The target is a DUF3572 domain-containing protein from Rhodospirillales, or possibly one domain of it: MTPESAETVALKALAFIAADSDELERLLARTGLTPETLRSQAGDPALLGGVLDFLLEQDDRLLAFCQDAGLAPEETTRARSRLPGGAGEMVLP

The starting binder is a nanobody, numbered sequentially rather than by an antibody scheme: QVQLQESGGGLVQPGGSLRLSCAASGDISSFLGMGWYRQSPGKQRELVATIILSGVAFHVYSVKGRFTISRENAKNAWYLQMNSLKPEDTGVYYCHAIDPDLRKSWGQGTQVTVSS

Structure prediction before any mutation:
């Protein structure tokens, strides 16, 4: 069994969120990121940790992503723990 | 303001393939997200696939392995390759994009009909 990397899970979550402008706006508001930072630093592990925090805050959001991505919810939790700020805090520049 | 236009829809038999294209009137390299939605009769518009700045794609599970989103920044376009089409894939397919100001743009839609 070869689980996806924490960065890959988080990038897929970002792509899922970026399909909906209302959800994307909420992500930016929640994380304090700007569209420019999101565009230029999407590969930054600290940013990706924050994306997963946003997803994990709402059960409906988490379940929708996991169902659509074909992942178990614990894979998302595991991915979060492997990224910076794994206790639920986001480290941003 | 960027305008989006879909092409490539049509009538196809089950198991067939279609390739949808979305052409943008301007530069797409700064868009936060680009993707495809579809709407079946009597249902709400639903996400099919999206692709972000880094090229990472997300496909909903119902189309995973059959549909592939891709983009060509040089042509200000993105695509949806649809293989192994099923009658339940029938609907109007819309391309969409989210620009850096968080404005959502939609195309006018292209009909895809999968029927024998």

The site is mostly helical. The binder's CDR2 covers target Leu11, Leu14, Ala15 and Phe16 and reaches Arg39, while CDR3 lies along target Asp20, Ser21, Leu24, Glu25 and Leu28. Framework residues Tyr37 and Tyr61 hydrogen-bond to the backbone of target Ala19 and Asp68, respectively. Every structure and outcome here is computed, and no binding has been measured.

A quick pass on isoleucine in place of Thr50 suggests no change in predicted binding. This CDR2 threonine rests on target Ala15 and Ala19, and isoleucine also reaches Ala18. A nonpolar side chain suits these alanines, but the added contact brings no evident gain, so Thr50 stays.

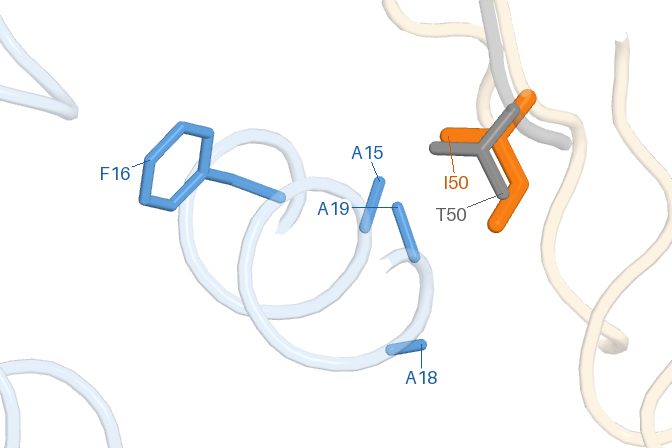
Isoleucine in place of Thr50 near target Ala15, Ala18 and Ala19, with the old side chain gray, the new one orange and target residues blue. Each close-up shows one of several predicted models, with close polar atoms joined by dashes; the text follows the consensus of the predictions, so the two can differ.

With asparagine in place of Ser30, leucine in place of Ser54 and tyrosine in place of Phe58, predicted binding goes down sharply. The model cannot place this variant reliably. The serines only graze the target, whereas Phe58 sits against target Phe16, Phe65, Asp68 and Ala69. An added hydroxyl may fit poorly there, though any of the mutations could be responsible.

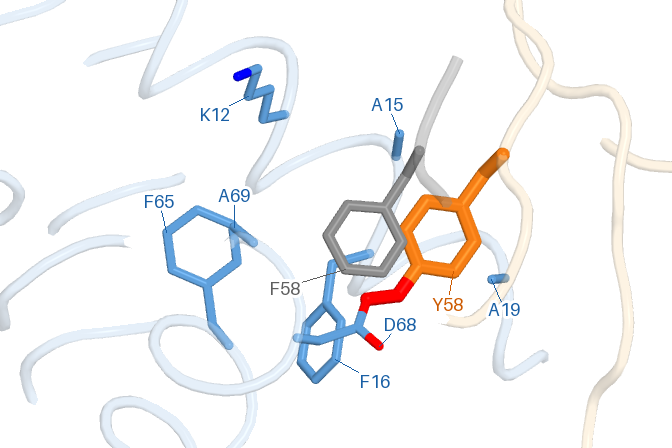
Tyrosine in place of Phe58, with target Phe16, Phe65, Asp68 and Ala69.

The predicted affinity conferred by phenylalanine in place of Leu53 exceeds that of the working design. Leucine at this CDR2 position contacts target Arg39, and the ring extends to Leu38 and Ala42 as well. Broader nonpolar coverage probably explains the gain, and this becomes the working design.

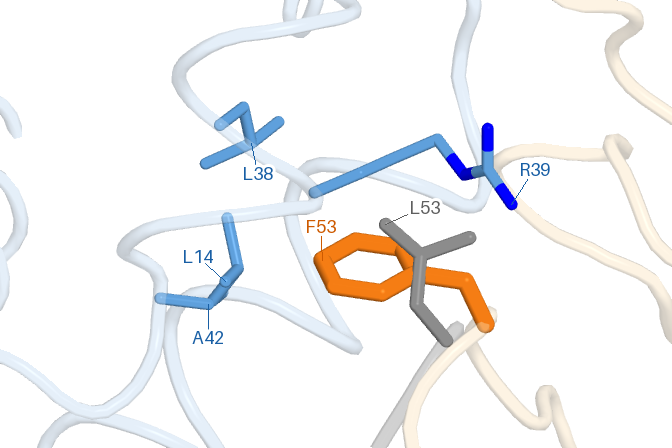
Phenylalanine in place of Leu53, with target Leu38, Arg39 and Ala42.

Incorporating tryptophan in place of Ser30 and methionine in place of Ile98 is expected to reduce affinity. In CDR1, Trp30 leans on target Arg39, which serine only brushes. In CDR3, Met98 keeps target Ser21 and Leu24 but loses Asp20. A flexible chain may fit less snugly than a branched one, but the mutations are not separated. Neither is kept.

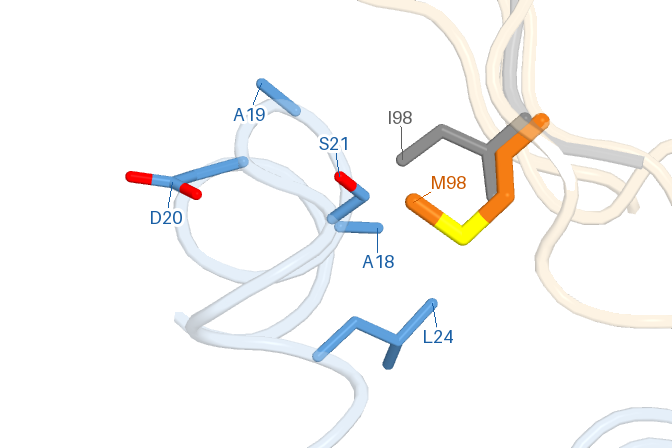
Methionine in place of Ile98, with target Asp20, Ser21 and Leu24.

Once isoleucine replaces Val56, aspartate replaces Pro100 and valine replaces Leu102, the modelled interaction strengthens. Ile56 contacts target Leu11 as valine does. Pro100 only skims target Pro35, while Asp100 forms a salt bridge with target Arg39. Val102 holds target Leu24 and Glu25 and trades Leu28 for Ser21, and the binder's His96 gains a hydrogen bond to the target's Ala19 backbone. Charge pairing may contribute, but the gain belongs to the set, which is carried forward.

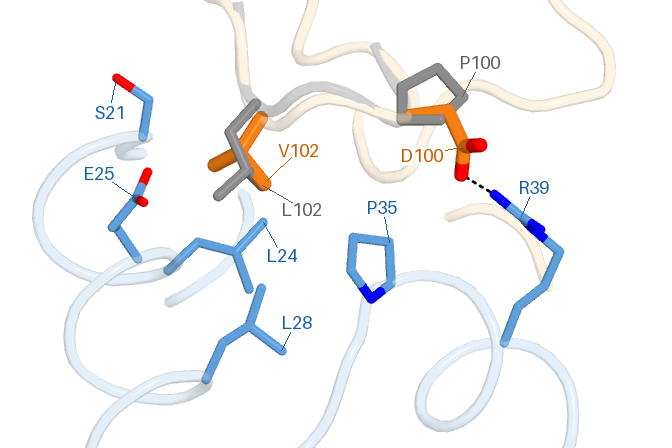
Valine in place of Leu102 and aspartate in place of Pro100, with target Ser21, Leu24, Glu25, Pro35 and Arg39.

The effect of glutamate in place of Thr50, leucine in place of Ile56 and arginine in place of Ile98 on predicted binding is strongly detrimental. No dependable pose emerges. Thr50 faces target alanines and Ile98 lies against target Ala19, Asp20 and Ser21, so burying long charged side chains here is a plausible cost. The working design stands.

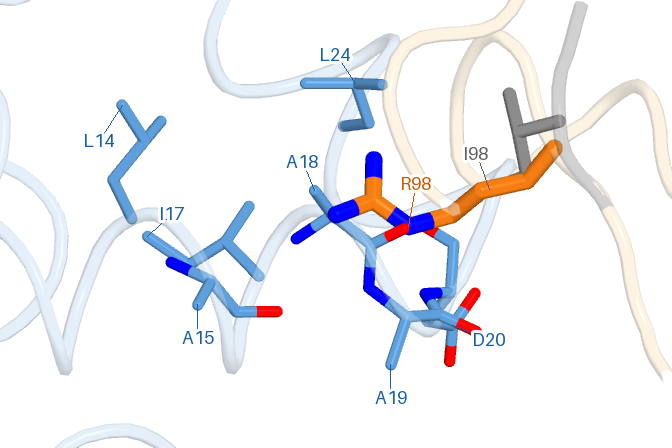
Arginine in place of Ile98, overlaid on the earlier pose, with target Ala18, Ala19, Asp20 and Leu24.

A first look at glycine in place of Ser30 and isoleucine in place of Asp100 shows a large drop in predicted binding. Position 30 loses its backbone hydrogen bond to target Arg39, although the binder's Ser29 and Phe31 gain such bonds. Ile100 exchanges the salt bridge for contact with target Pro35, and the binder's Leu32 and Ile52 lose their target leucine contacts. Lost charge pairing or a looser CDR1 could be at fault. The variant is dropped.

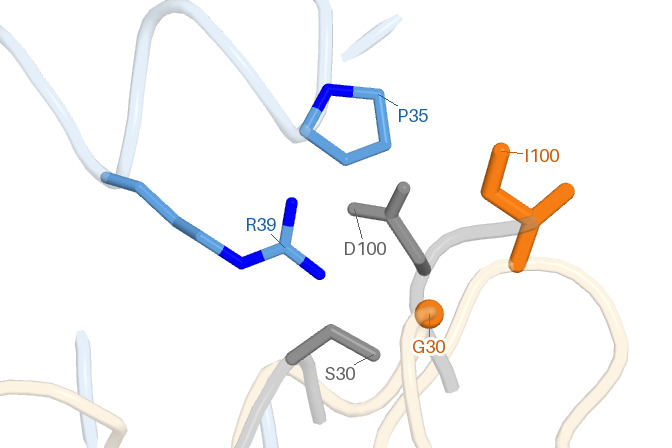
Isoleucine in place of Asp100 and glycine in place of Ser30, with the old binder overlaid on the new pose beside target Pro35 and Arg39.

If alanine goes in place of Gly33 and glutamate in place of Lys104, predicted binding goes up. The new CDR1 methyl meets target Ala18, which glycine hardly reaches. Glu104 keeps lysine's contact with target Ser21 and adds a hydrogen bond. Both mutations join the working design. The binder's Asp100 loses its salt bridge here, so that bridge appears not to be indispensable.

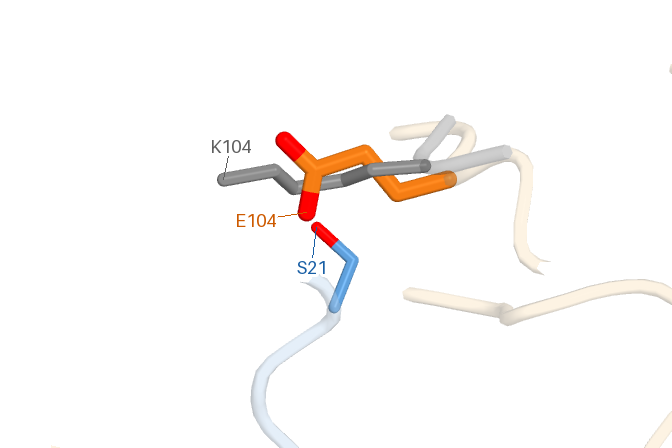
Glutamate in place of Lys104, with target Ser21.

The computed affinity with leucine in place of Ser30 and tryptophan in place of Phe53 roughly equals that of the working design. Leu30 makes a backbone hydrogen bond to target Arg39. Trp53 keeps phenylalanine's contacts, reaches target Leu14 and hydrogen-bonds to the Arg39 backbone. The richer contacts do not explain the flat result, and the variant is set aside.

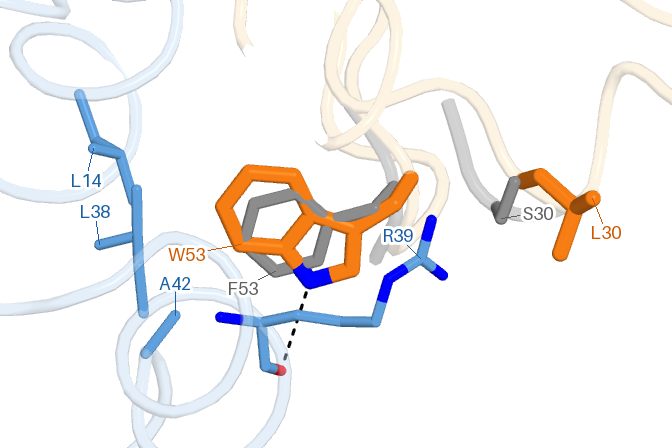
Tryptophan in place of Phe53 and leucine in place of Ser30, with target Leu14, Leu38, Arg39 and Ala42.

Introducing asparagine in place of Phe53, glutamate in place of Ile98 and tyrosine in place of Glu104 is predicted to reduce affinity greatly. The pose becomes uncertain. Asparagine lacks the ring that covers target Leu38 and Ala42, Glu98 would bring negative charge beside target Asp20, and tyrosine removes the carboxylate that bonds to target Ser21. Each is a possible cause, and none is kept.

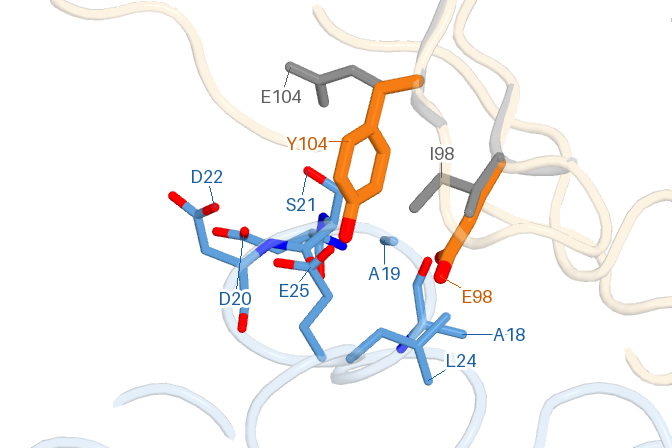
Glutamate in place of Ile98 and tyrosine in place of Glu104, overlaid on the earlier pose, with target Asp20, Ser21 and Glu25.

Once aspartate replaces Ser30, asparagine replaces Phe58 and serine replaces Asp100, the predicted interaction weakens. Positions 30 and 100 have only glancing contacts before and after. Phe58 presses against target Lys12, Phe16, Asp68 and Ala69, all of which the smaller asparagine merely brushes. The missing ring is the likeliest cause, and the working design is unchanged.

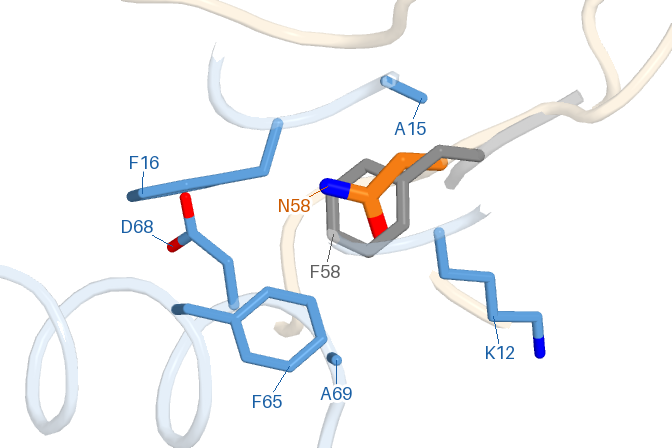
Asparagine in place of Phe58, with target Lys12, Phe16, Asp68 and Ala69.

The effect of threonine in place of Ser30 and serine in place of Val102 on modelled binding is very unfavorable. Position 30 remains at the fringe of target Arg39. Val102 sits firmly on target Ser21, Leu24 and Glu25, while serine makes only faint contact, suggesting a need for nonpolar bulk. The variant is discarded.

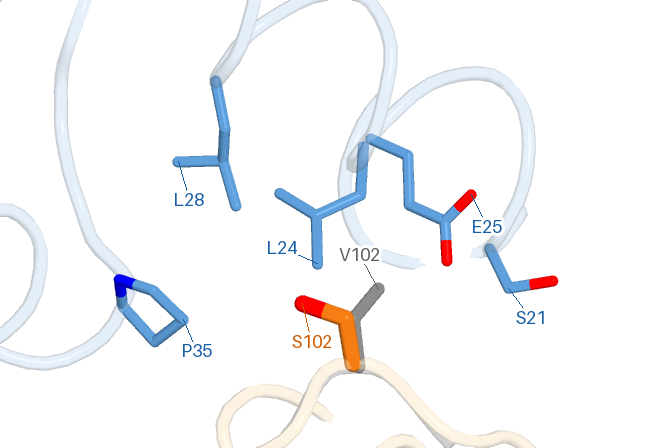
Serine in place of Val102, with target Ser21, Leu24 and Glu25.

A quick pass on aspartate in place of Ser30, arginine in place of Thr50 and methionine in place of Ile98 points to much weaker predicted binding. The model settles on no trustworthy arrangement. Arginine would be long and charged against target Ala15 and Ala19, echoing the earlier glutamate, though neither is tested alone. Nothing is carried forward.

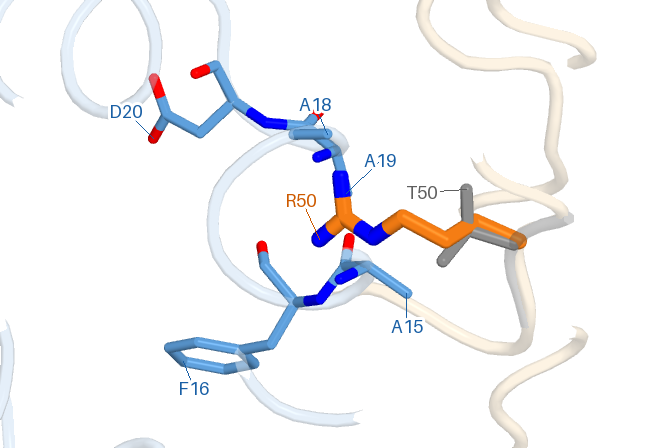
Arginine in place of Thr50, overlaid on the earlier pose, with target Ala15, Ala18 and Ala19.

With asparagine in place of His59 and tryptophan in place of Val102, predicted binding falls steeply. CDR2 position 59 just grazes target Asp68 either way. Trp102 keeps target Leu24 and Glu25, loses Ser21 and spreads to Leu28 and Pro35. The ring may be too bulky to let CDR3 seat well, although the contacts alone do not show why. Both mutations are dropped.

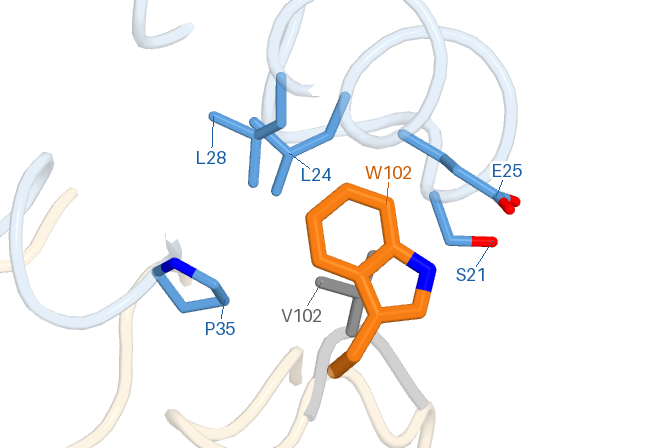
Tryptophan in place of Val102, with target Ser21, Leu24, Glu25, Leu28 and Pro35.

The predicted affinity conferred by leucine in place of Phe31, threonine in place of Ala57 and valine in place of Ile98 surpasses that of the working design. Phe31 and Ala57 have no consistent target contact. Leu31 makes a backbone hydrogen bond to target Arg39, Thr57 brushes target Lys12, and Val98 keeps target Ser21 but leaves Asp20. The binder's Asp100 regains its salt bridge. The loops may settle better around that arginine, and the set becomes the working design.

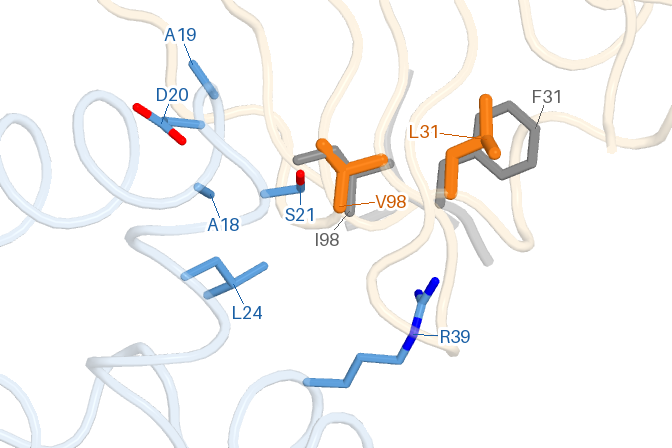
Valine in place of Ile98 and leucine in place of Phe31, with target Asp20, Ser21 and Arg39.

Incorporating aspartate in place of Ser30, leucine in place of Ile52 and arginine in place of Phe53 is expected to cut affinity severely. No credible pose is found. Leucine alters the shape that fits target Leu14 and Ala15, and Arg53 would put positive charge beside target Arg39 where the ring lies. Repulsion is a reasonable but unisolated explanation. The working design stays.

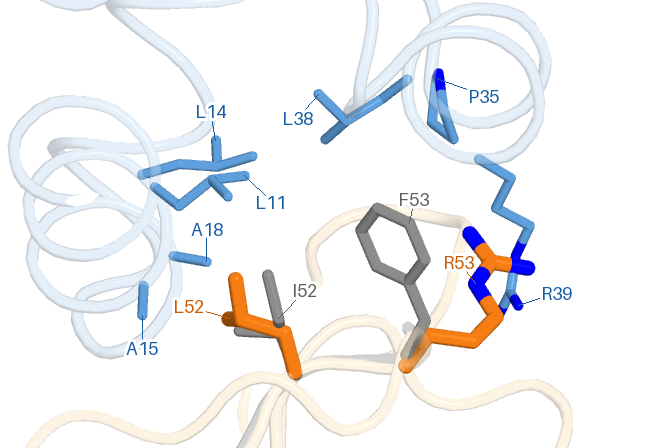
Leucine in place of Ile52 and arginine in place of Phe53, overlaid on the earlier pose, with target Leu14, Ala15, Leu38 and Arg39.

Once tyrosine replaces Leu31, alanine replaces Leu32 and tyrosine replaces Glu104, the computed interaction weakens greatly. The binder's placement is again unresolved. Alanine probably cannot match the reach of Leu32 to target Pro35 and Arg39, and the bonds from Leu31 to target Arg39 and Glu104 to target Ser21 may also suffer. The variant is not kept.

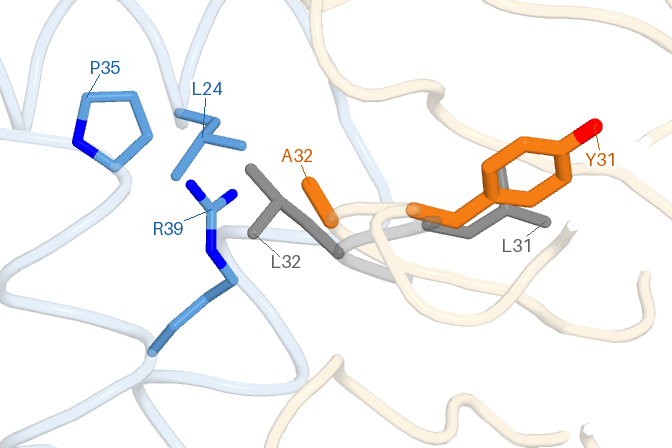
Alanine in place of Leu32 and tyrosine in place of Leu31, with target Leu24, Pro35 and Arg39.

The effect of tryptophan in place of both Ser30 and Leu31, with tyrosine in place of Phe53, on predicted binding is detrimental. Trp30 adds contact with target Arg39, and Tyr53 adds a hydrogen bond to the target's Leu38 backbone. However, the binder's Trp31, Ser29 and Asp100 all lose their hold on that arginine. Bulky rings may unsettle CDR1, and the variant is set aside.

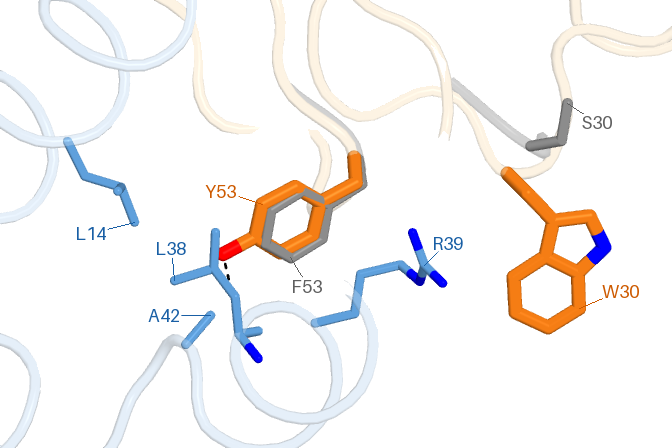
Tyrosine in place of Phe53 and tryptophan in place of Ser30, with target Leu38, Arg39 and Ala42.

A first look at leucine in place of Ser29 and alanine in place of Ser30 shows about the same predicted binding. Position 29 keeps its backbone hydrogen bond to target Arg39, which needs no particular side chain, while position 30 slips to a glancing contact. The serines stay.

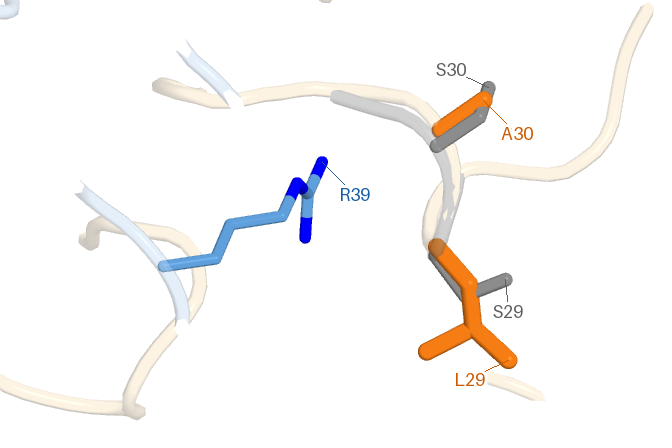
Leucine in place of Ser29 and alanine in place of Ser30, with target Arg39.

The best design carries the mutations to Leu31, Ala33, Phe53, Ile56, Thr57, Val98, Asp100, Val102 and Glu104. It has a confidently modelled interface and is predicted to bind far better than the start: QVQLQESGGGLVQPGGSLRLSCAASGDISSLLAMGWYRQSPGKQRELVATIIFSGITFHVYSVKGRFTISRENAKNAWYLQMNSLKPEDTGVYYCHAVDDDVRESWGQGTQVTVSS

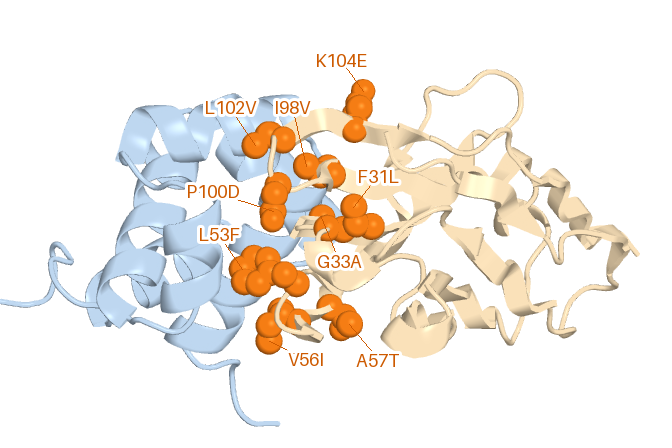
The final complex, with the target pale blue, the binder pale orange and side chains that differ from the start as orange spheres.

Against this target, the predictions favor an aromatic ring at binder position 53, over target Leu38, Arg39 and Ala42. This is the only gain traced to a single mutation. They also favor keeping Phe58 against target Phe16 and Ala69, and compact, uncharged side chains along target Leu11 to Ala19: alanine at 33, threonine or isoleucine at 50, and isoleucine at 52 and 56. In CDR3, valines at 98 and 102 suit the stretch around target Ser21 and Leu24.

The favored polar contacts center on target Arg39, met by the binder's backbone at 29 to 31 and by Asp100, with Leu32 alongside. Binder Glu104 bonds to target Ser21, while Tyr37, His96 and Tyr61 hold the target backbone.

With the caution that these mutations come in combinations, the predictions disfavor charge at binder positions 50 and 98, asparagine or arginine at 53, departures from phenylalanine at 58, large rings at 31, and either serine or tryptophan at 102. Extra contacts alone do not reliably raise predicted affinity.